Interviewer: The target is a sulfurtransferase from Diptera, possibly a single domain of it: MKRVYHTSTLLSIVGRRLLQAQQQQAPHNRVTKSISYALRSLAKMATYEEIKDVPNHPEVYLIDVRNKDELASTGAIPASINIPLPELEAAFKMPDNDFKTNFNRPKPTEETVLIFSCLKGGRAQKAADMAVEKGFKNAKPYPGSWTEWAQKEGL

The starting minibinder is: SMSREELLAELKEIEEDMKELKAFIKKRKKEPGSKELEEIYKELKKILKKLQRKARSGNYDEGDVNRFLKAAAKLLHKVQKVIFKED

This is the structural model for those sequences.
Amino acid sequence: MKRVYHTSTLLSIVGRRLLQAQQQQAPHNRVTKSISYALRSLAKMATYEEIKDVPNHPEVYLIDVRNKDELASTGAIPASINIPLPELEAAFKMPDNDFKTNFNRPKPTEETVLIFSCLKGGRAQKAADMAVEKGFKNAKPYPGSWTEWAQKEGL
Amino acid sequence: SMSREELLAELKEIEEDMKELKAFIKKRKKEPGSKELEEIYKELKKILKKLQRKARSGNYDEGDVNRFLKAAAKLLHKVQKVIFKED
């Protein structure tokens, strides 16, 4: 584990590639591709309106990466499932039947739309980045997360 | 390093991707930080257009490309910080 991976915000896939380019350690064409990737990733983020519509799209996985006690304290966004961030990698690696038993949903595929939520967005970004690293092509964060949801729902 | 034609192609792709970022910023115009995001978008567009002009004229060097990449990376990092709060 070298300096490429040492801060949570700066160690995201996008942030690491941009930082490497700033230090001139990567070829320019890889850096321009990383800029394009960063722009597309930022533009894909889930909005409140998309989250509100999730119950009408059972194929979409809305994953709350907060710890269980946080959800017990606030409640959960409708149709979400809870996989705390520390457990997320193991959840993606477990056998399909174990996932269905633990979460009452089929294990997602690489094509499944995954939307991650947390309290304020930071953990959701980390979760989405990890999912992309694991091959999930349609993973994205809900940046407003519970804080925005509660505000817009009047909770 | 990239050829001039490769650079122009990559900058064109970045320009197209910026249209989607602009649309995203518009959708959240009433949210906190939207003014900062608009300012960042304008600066990113400005540095992109500057490098495009130099590349089209052939009047550029590796320093120009490096300055663009460094500035763009810094601006995109600021976008992430405006949108996401650590929790």

All structures and binding effects here are computed predictions, with no experimental measurements behind them.

The first variant changes the binder's Lys85 to Pro. What happens?

Designer: Lys85 sits in a loop near the binder's C terminus, its backbone hydrogen bonded to that of target Gly122. The modelled interface improves greatly, and this becomes the best design so far. Pro85 keeps the bond and also rests against target Lys120. Other contacts shift: binder Arg28 gains a salt bridge to target Glu148, for example, while binder Met18 leaves target Leu39. Proline restricts the backbone, so it may hold the loop in a shape that suits the target.

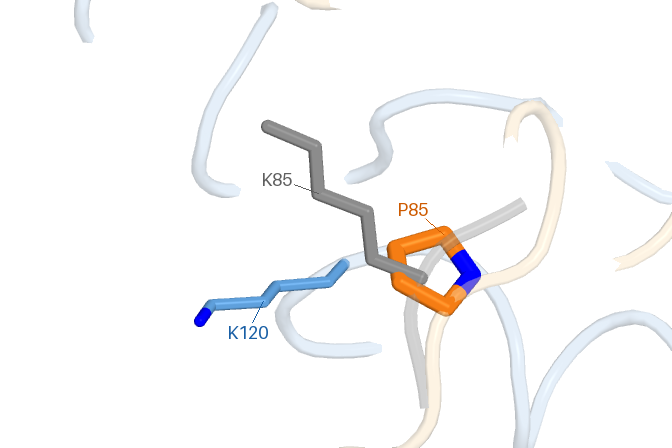
Lys85 to Pro beside target Lys120, with the old side chain gray, the new one orange and the target's residues blue. The close-ups each come from a single predicted structure, whose polar contacts are dashed; the description keeps to bonds found in a majority of the models.

Interviewer: With Pro85 carried forward, what about Asp17 to Leu?

Designer: Asp17, on the binder's first helix, hydrogen bonds to target Ser36, forms a salt bridge with Arg40 and touches Leu39. The substitution is predicted to be very harmful. Leucine still lies against those target residues but makes neither polar interaction, which suggests that packing alone is insufficient here.

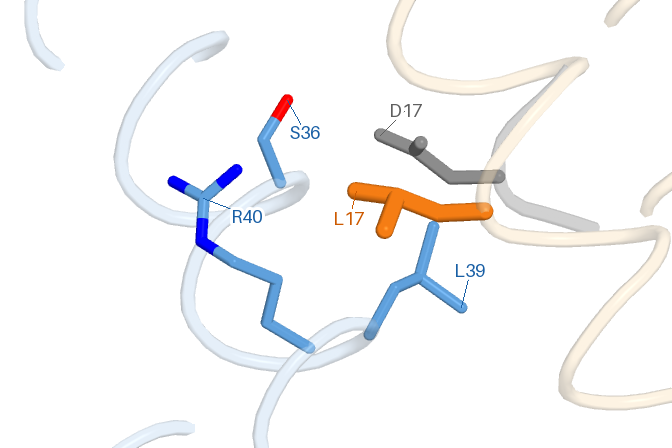
Asp17 to Leu, with target Ser36, Leu39 and Arg40.

Interviewer: How does Leu69 to Ile fare?

Designer: Leu69, on the binder's third helix, contacts the target's His28, Val31 and Thr32. This variant is less likely to bind, by the model. Isoleucine keeps His28 and Val31 but loses Thr32. It is the same size as leucine but branches closer to the backbone, so shape and reach probably matter.

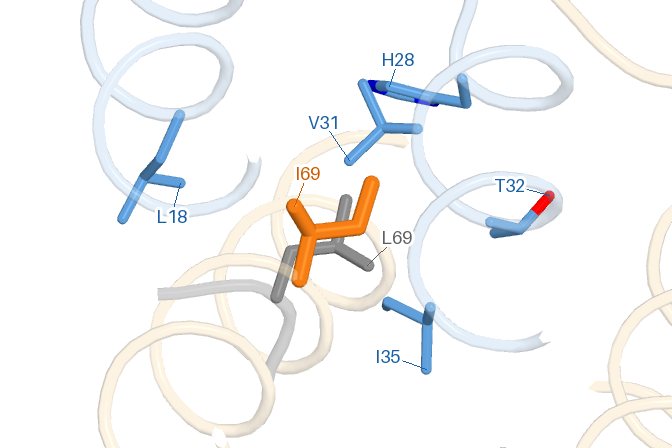
Leu69 to Ile, near target His28, Val31 and Thr32.

Interviewer: And Ala73 to Leu, a turn along that helix?

Designer: The binder's Ala73 touches target Leu18. Enlarging it is predicted to be harmless but brings no real gain, so alanine stays. Leucine reaches the target's Arg17, Val31 and Ile35 as well as Leu18. The contacts don't explain why this extra packing makes so little difference.

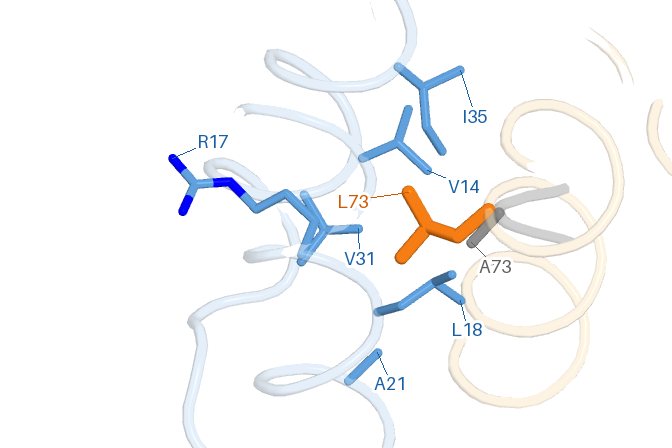
Ala73 to Leu, among target Arg17, Leu18, Val31 and Ile35.

Interviewer: What does Phe84 to Asn do?

Designer: Phe84, in the binder's terminal loop, nestles among the target's Met45, Gly121, Gln125, Pro141 and Pro143. The change is computed to be strongly unfavorable. The binder can no longer be placed reliably, so the new contacts are unknown. A small polar amide is presumably a poor replacement for an aromatic ring on this largely nonpolar patch.

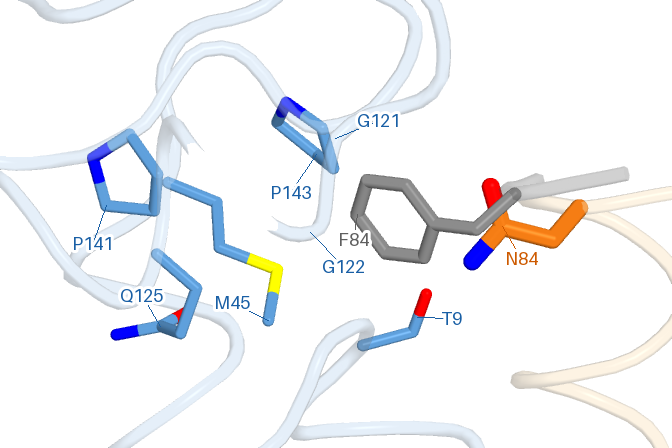
Phe84 to Asn, with target Met45, Gly121, Gln125, Pro141 and Pro143.

Interviewer: What about Phe24 to Leu?

Designer: From the binder's first helix, Phe24 leans on target Met45 and Pro143. The modelled interface deteriorates sharply. Leucine keeps Met45 but trades Pro143 for target Leu42, and the binder also loses Arg28's salt bridge and Pro85's backbone hydrogen bond. The larger ring may help seat both helix and loop against the target.

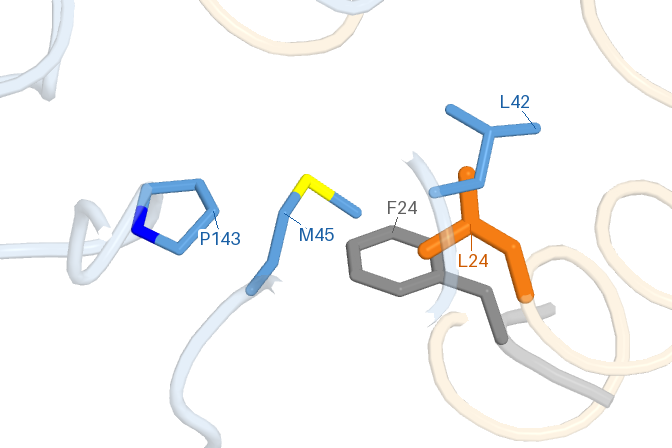
Phe24 to Leu, beside target Leu42, Met45 and Pro143.

Interviewer: How does Asp17 to Trp turn out?

Designer: This replaces the binder aspartate that bonds to target Ser36 and Arg40, and the variant is far less likely to bind, by the model. Tryptophan touches both of them and target Leu39, yet the hydrogen bond and salt bridge are gone. Extra bulk apparently cannot make up for them.

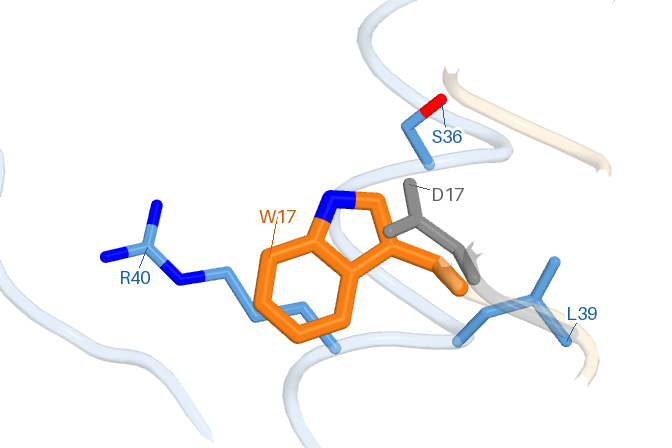
Asp17 to Trp, facing target Ser36, Leu39 and Arg40.

Interviewer: And Leu69 to Ala?

Designer: The binder's leucine spans target His28, Val31 and Thr32, and shortening it is predicted to be harmful. Alanine reaches only Val31, although binder Ala72 picks up target Ile35. As with isoleucine, the likely cost is incomplete coverage of this stretch of target helix.

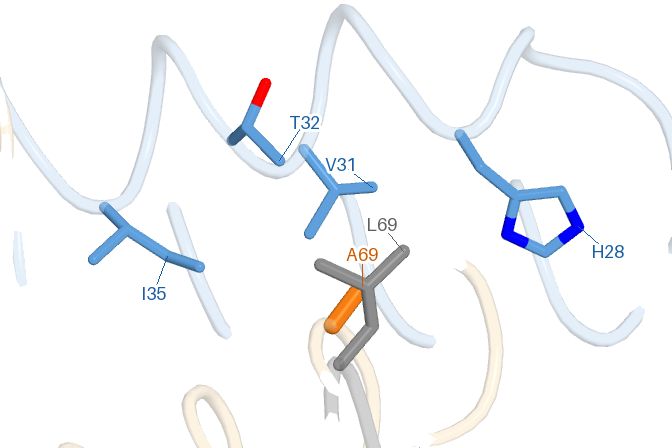
Leu69 to Ala, with target His28, Val31, Thr32 and Ile35.

Interviewer: What happens with Asp17 to Val?

Designer: Again the binder gives up the side chain that pairs with target Ser36 and Arg40. This is computed to be highly unfavorable, and no dependable bound arrangement emerges. Valine is a weak helix former, but since leucine and tryptophan also fare badly, the missing carboxylate is the simplest shared explanation.

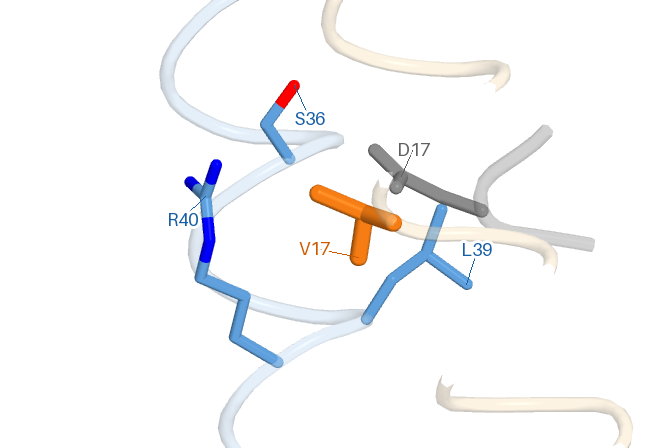
Asp17 to Val, near target Ser36, Leu39 and Arg40.

Interviewer: What is the effect of Phe84 to Tyr?

Designer: It adds a hydroxyl to the binder ring lying among target Met45, Gly121, Gln125, Pro141 and Pro143. The modelled interface deteriorates badly. Tyrosine hydrogen bonds to Gln125 but loses Met45 and Pro141, while binder Pro85 and Asp87 lose their hydrogen bonds to target Gly122 and Lys120, respectively. Accommodating the hydroxyl may displace the loop. Together with the asparagine result, this suggests a site suited to a plain nonpolar ring.

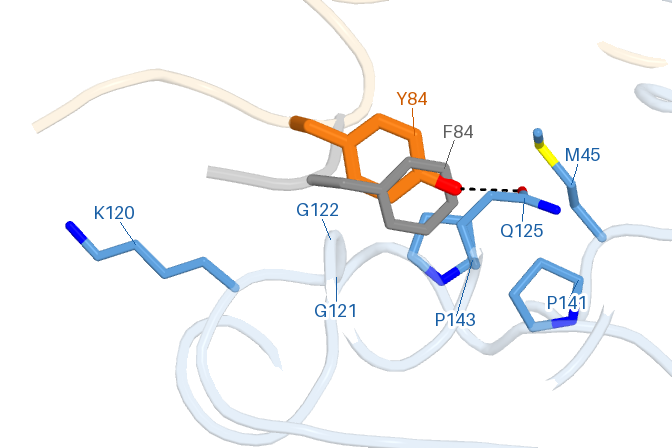
Phe84 to Tyr, among target Met45, Gly121, Gln125, Pro141 and Pro143.

Interviewer: How about Leu76 to Tyr?

Designer: Leu76, on the binder's third helix, meets the hydrophobic side chains of target Ile35 and Leu39. Tyrosine is predicted to be very harmful, and the complex is too uncertain for its contacts to be read. A longer, rigid side chain with a polar tip may not fit between these helices.

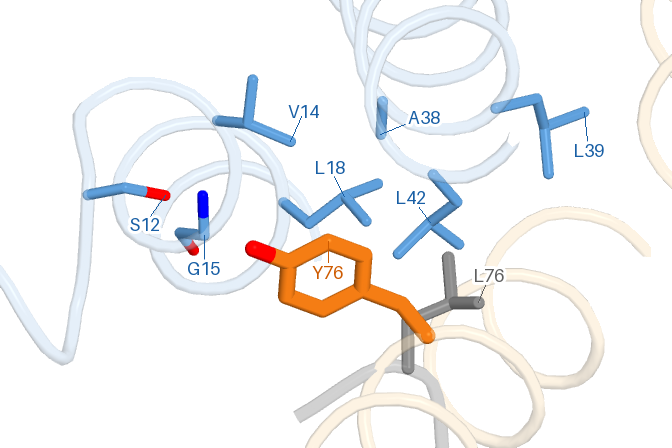
Leu76 to Tyr, with target Leu18, Ala38, Leu39 and Leu42.

Interviewer: What does Arg28 to Asp bring?

Designer: Arg28, on the binder's first helix, forms a salt bridge with target Glu148. Reversing its charge makes the design much less likely to bind, by the model. There is no trustworthy placement to inspect, but aspartate would plausibly turn an attraction to Glu148 into repulsion.

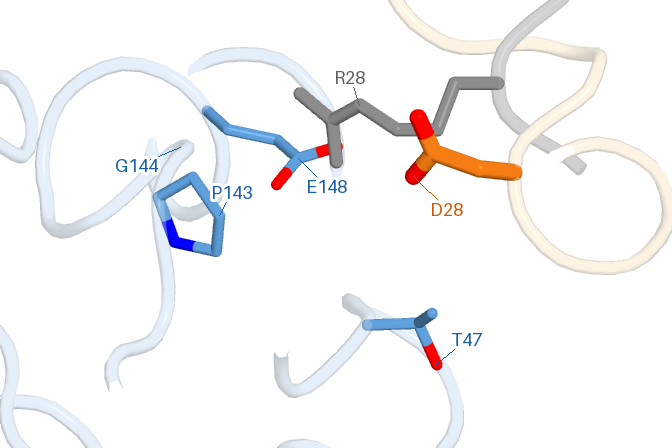
Arg28 to Asp, near target Thr47, Pro143, Gly144 and Glu148.

Interviewer: And Glu31 to Gln?

Designer: Glu31, in the loop after the binder's first helix, makes a salt bridge with target Lys152 but also lies against the like-charged target Glu148. The substitution is predicted to be helpful, and it joins Pro85 in the best design so far. Glutamine stays against Glu148, gives up the salt bridge and hydrogen bonds to target Gln151. Relief of repulsion, along with the new bond, probably outweighs the lost charge pair.

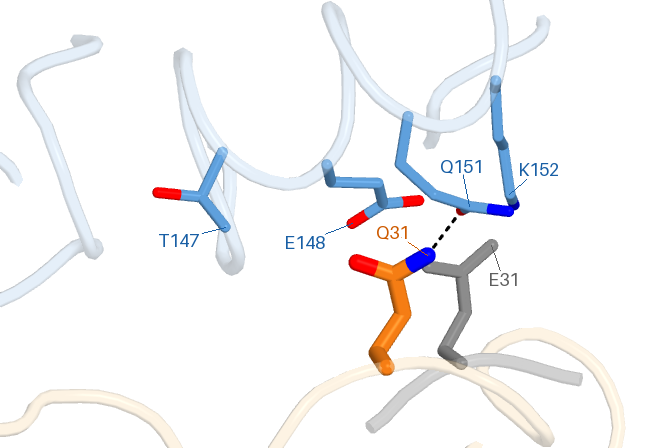
Glu31 to Gln, beside target Glu148, Gln151 and Lys152.

Interviewer: On that background, what about Gln80 to Asn?

Designer: Gln80, on the binder's third helix, touches target Leu11 and Ser12. The change is computed to be about neutral and is not kept. Asparagine retains Leu11, loses Ser12 and hydrogen bonds to target Gln125, so the gains and losses may cancel.

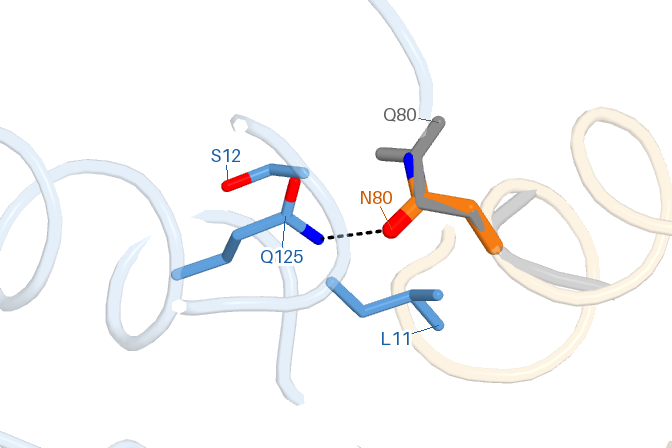
Gln80 to Asn, with target Leu11, Ser12 and Gln125.

Interviewer: How does Glu13 to Ala compare?

Designer: Glu13, on the binder's first helix, has a salt bridge to target Arg40. Removing it is predicted to be harmless, though without benefit, so glutamate remains. Alanine only grazes target Ser36, while binder Gln80 and Asp87 gain hydrogen bonds elsewhere. The bridge may be dispensable because binder Asp17 already engages the same arginine.

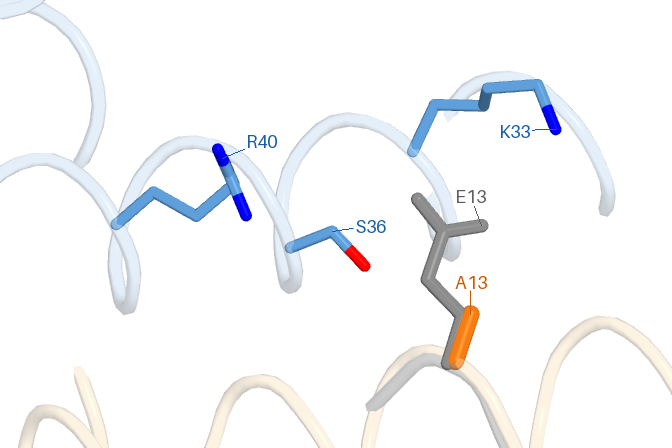
Glu13 to Ala, facing target Lys33, Ser36 and Arg40.

Interviewer: What happens with Pro85 to Leu?

Designer: The binder's proline rests against target Lys120 and shares a backbone hydrogen bond with target Gly122. Replacing it is computed to be strongly unfavorable. Leucine keeps the bond but loses Lys120, and binder Phe24 and Arg28 part from target Pro143 and Glu148, respectively. Since lysine and leucine both trail proline by a wide margin, its ring and restricted backbone probably matter more than hydrophobicity alone.

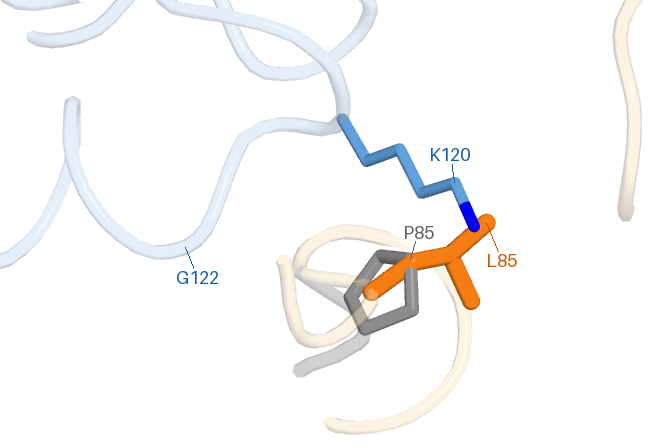
Pro85 to Leu, beside target Lys120 and Gly122.

Interviewer: What about Leu69 to Ala, now that the binder carries Gln31?

Designer: Leu69 still covers target His28, Val31 and Thr32 beforehand, and the modelled interface deteriorates again. Alanine holds only Val31, binder Ala72 again meets target Ile35, and this time binder Phe24 loses target Met45. The preference for leucine seems to persist on either background.

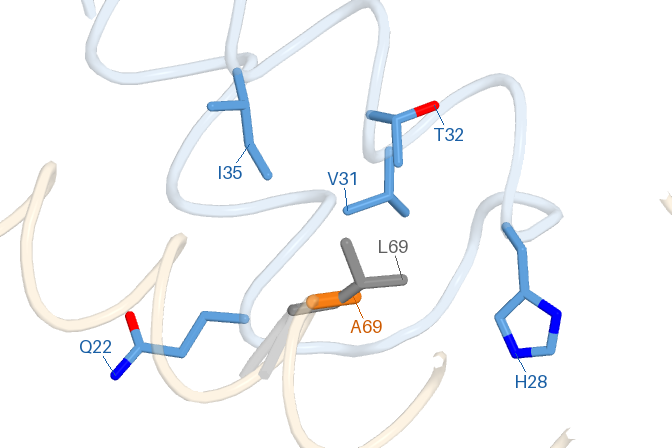
Leu69 to Ala in the Gln31 binder, with target His28, Val31, Thr32 and Ile35.

Interviewer: And Glu13 to Asp?

Designer: This shortens the binder side chain that pairs with target Arg40 while keeping its charge. The variant is about as likely to bind, by the model, and is not adopted. Aspartate loses the salt bridge and merely brushes target Ser36. Like alanine, it suggests that this bridge contributes little.

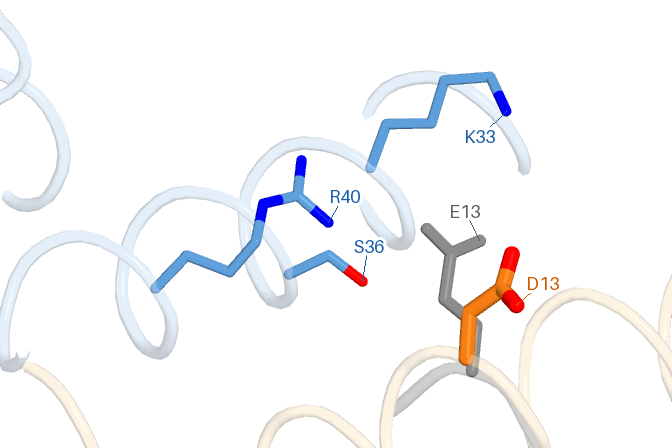
Glu13 to Asp, near target Lys33, Ser36 and Arg40.

Interviewer: Which design comes out best overall?

Designer: The one combining Lys85 to Pro with Glu31 to Gln. It is predicted to be far more likely to bind than the starting design, and its interface is modelled with confidence.

Its sequence is: SMSREELLAELKEIEEDMKELKAFIKKRKKQPGSKELEEIYKELKKILKKLQRKARSGNYDEGDVNRFLKAAAKLLHKVQKVIFPED

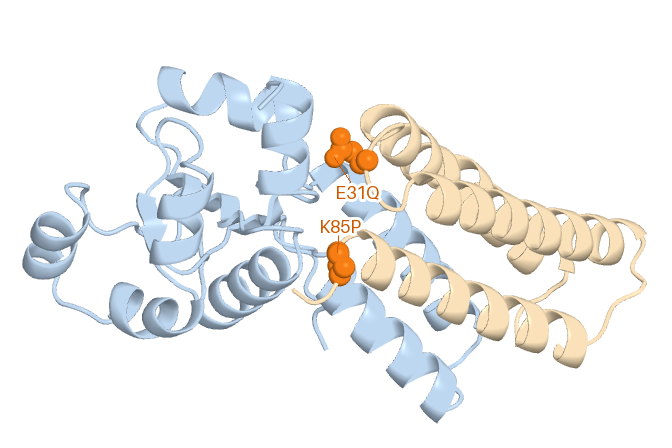
The whole final complex, with the target pale blue, the binder pale orange and the changed side chains, Gln31 and Pro85, as orange spheres.

Interviewer: So what does this target want from a binder?

Designer: In the binder's terminal loop, the predictions favor proline at position 85, against target Lys120, and phenylalanine at 84. Binder Phe84 and Phe24 share the nonpolar patch around target Met45 and Pro143, and even conservative replacements, tyrosine at 84 or leucine at 24, are computed to be very costly.

Along the binder's first helix and the following loop, they favor well-placed polar groups: Asp17 for target Ser36 and Arg40, and positive Arg28 with neutral Gln31 near target Glu148. On the third helix, they favor leucine at 69, against target His28, Val31 and Thr32, and at 76, against target Leu18, Ile35 and Leu39. Binder positions 13, 73 and 80 tolerate the substitutions tried.

The predictions argue against hydrophobic replacements at binder position 17, acidic residues at 28 or 31, a shorter or beta-branched side chain at 69, tyrosine at 76, a small polar residue at 84, and lysine or leucine at 85. They reward matching shape and local charge, while an extra contact or salt bridge does not by itself make a better design.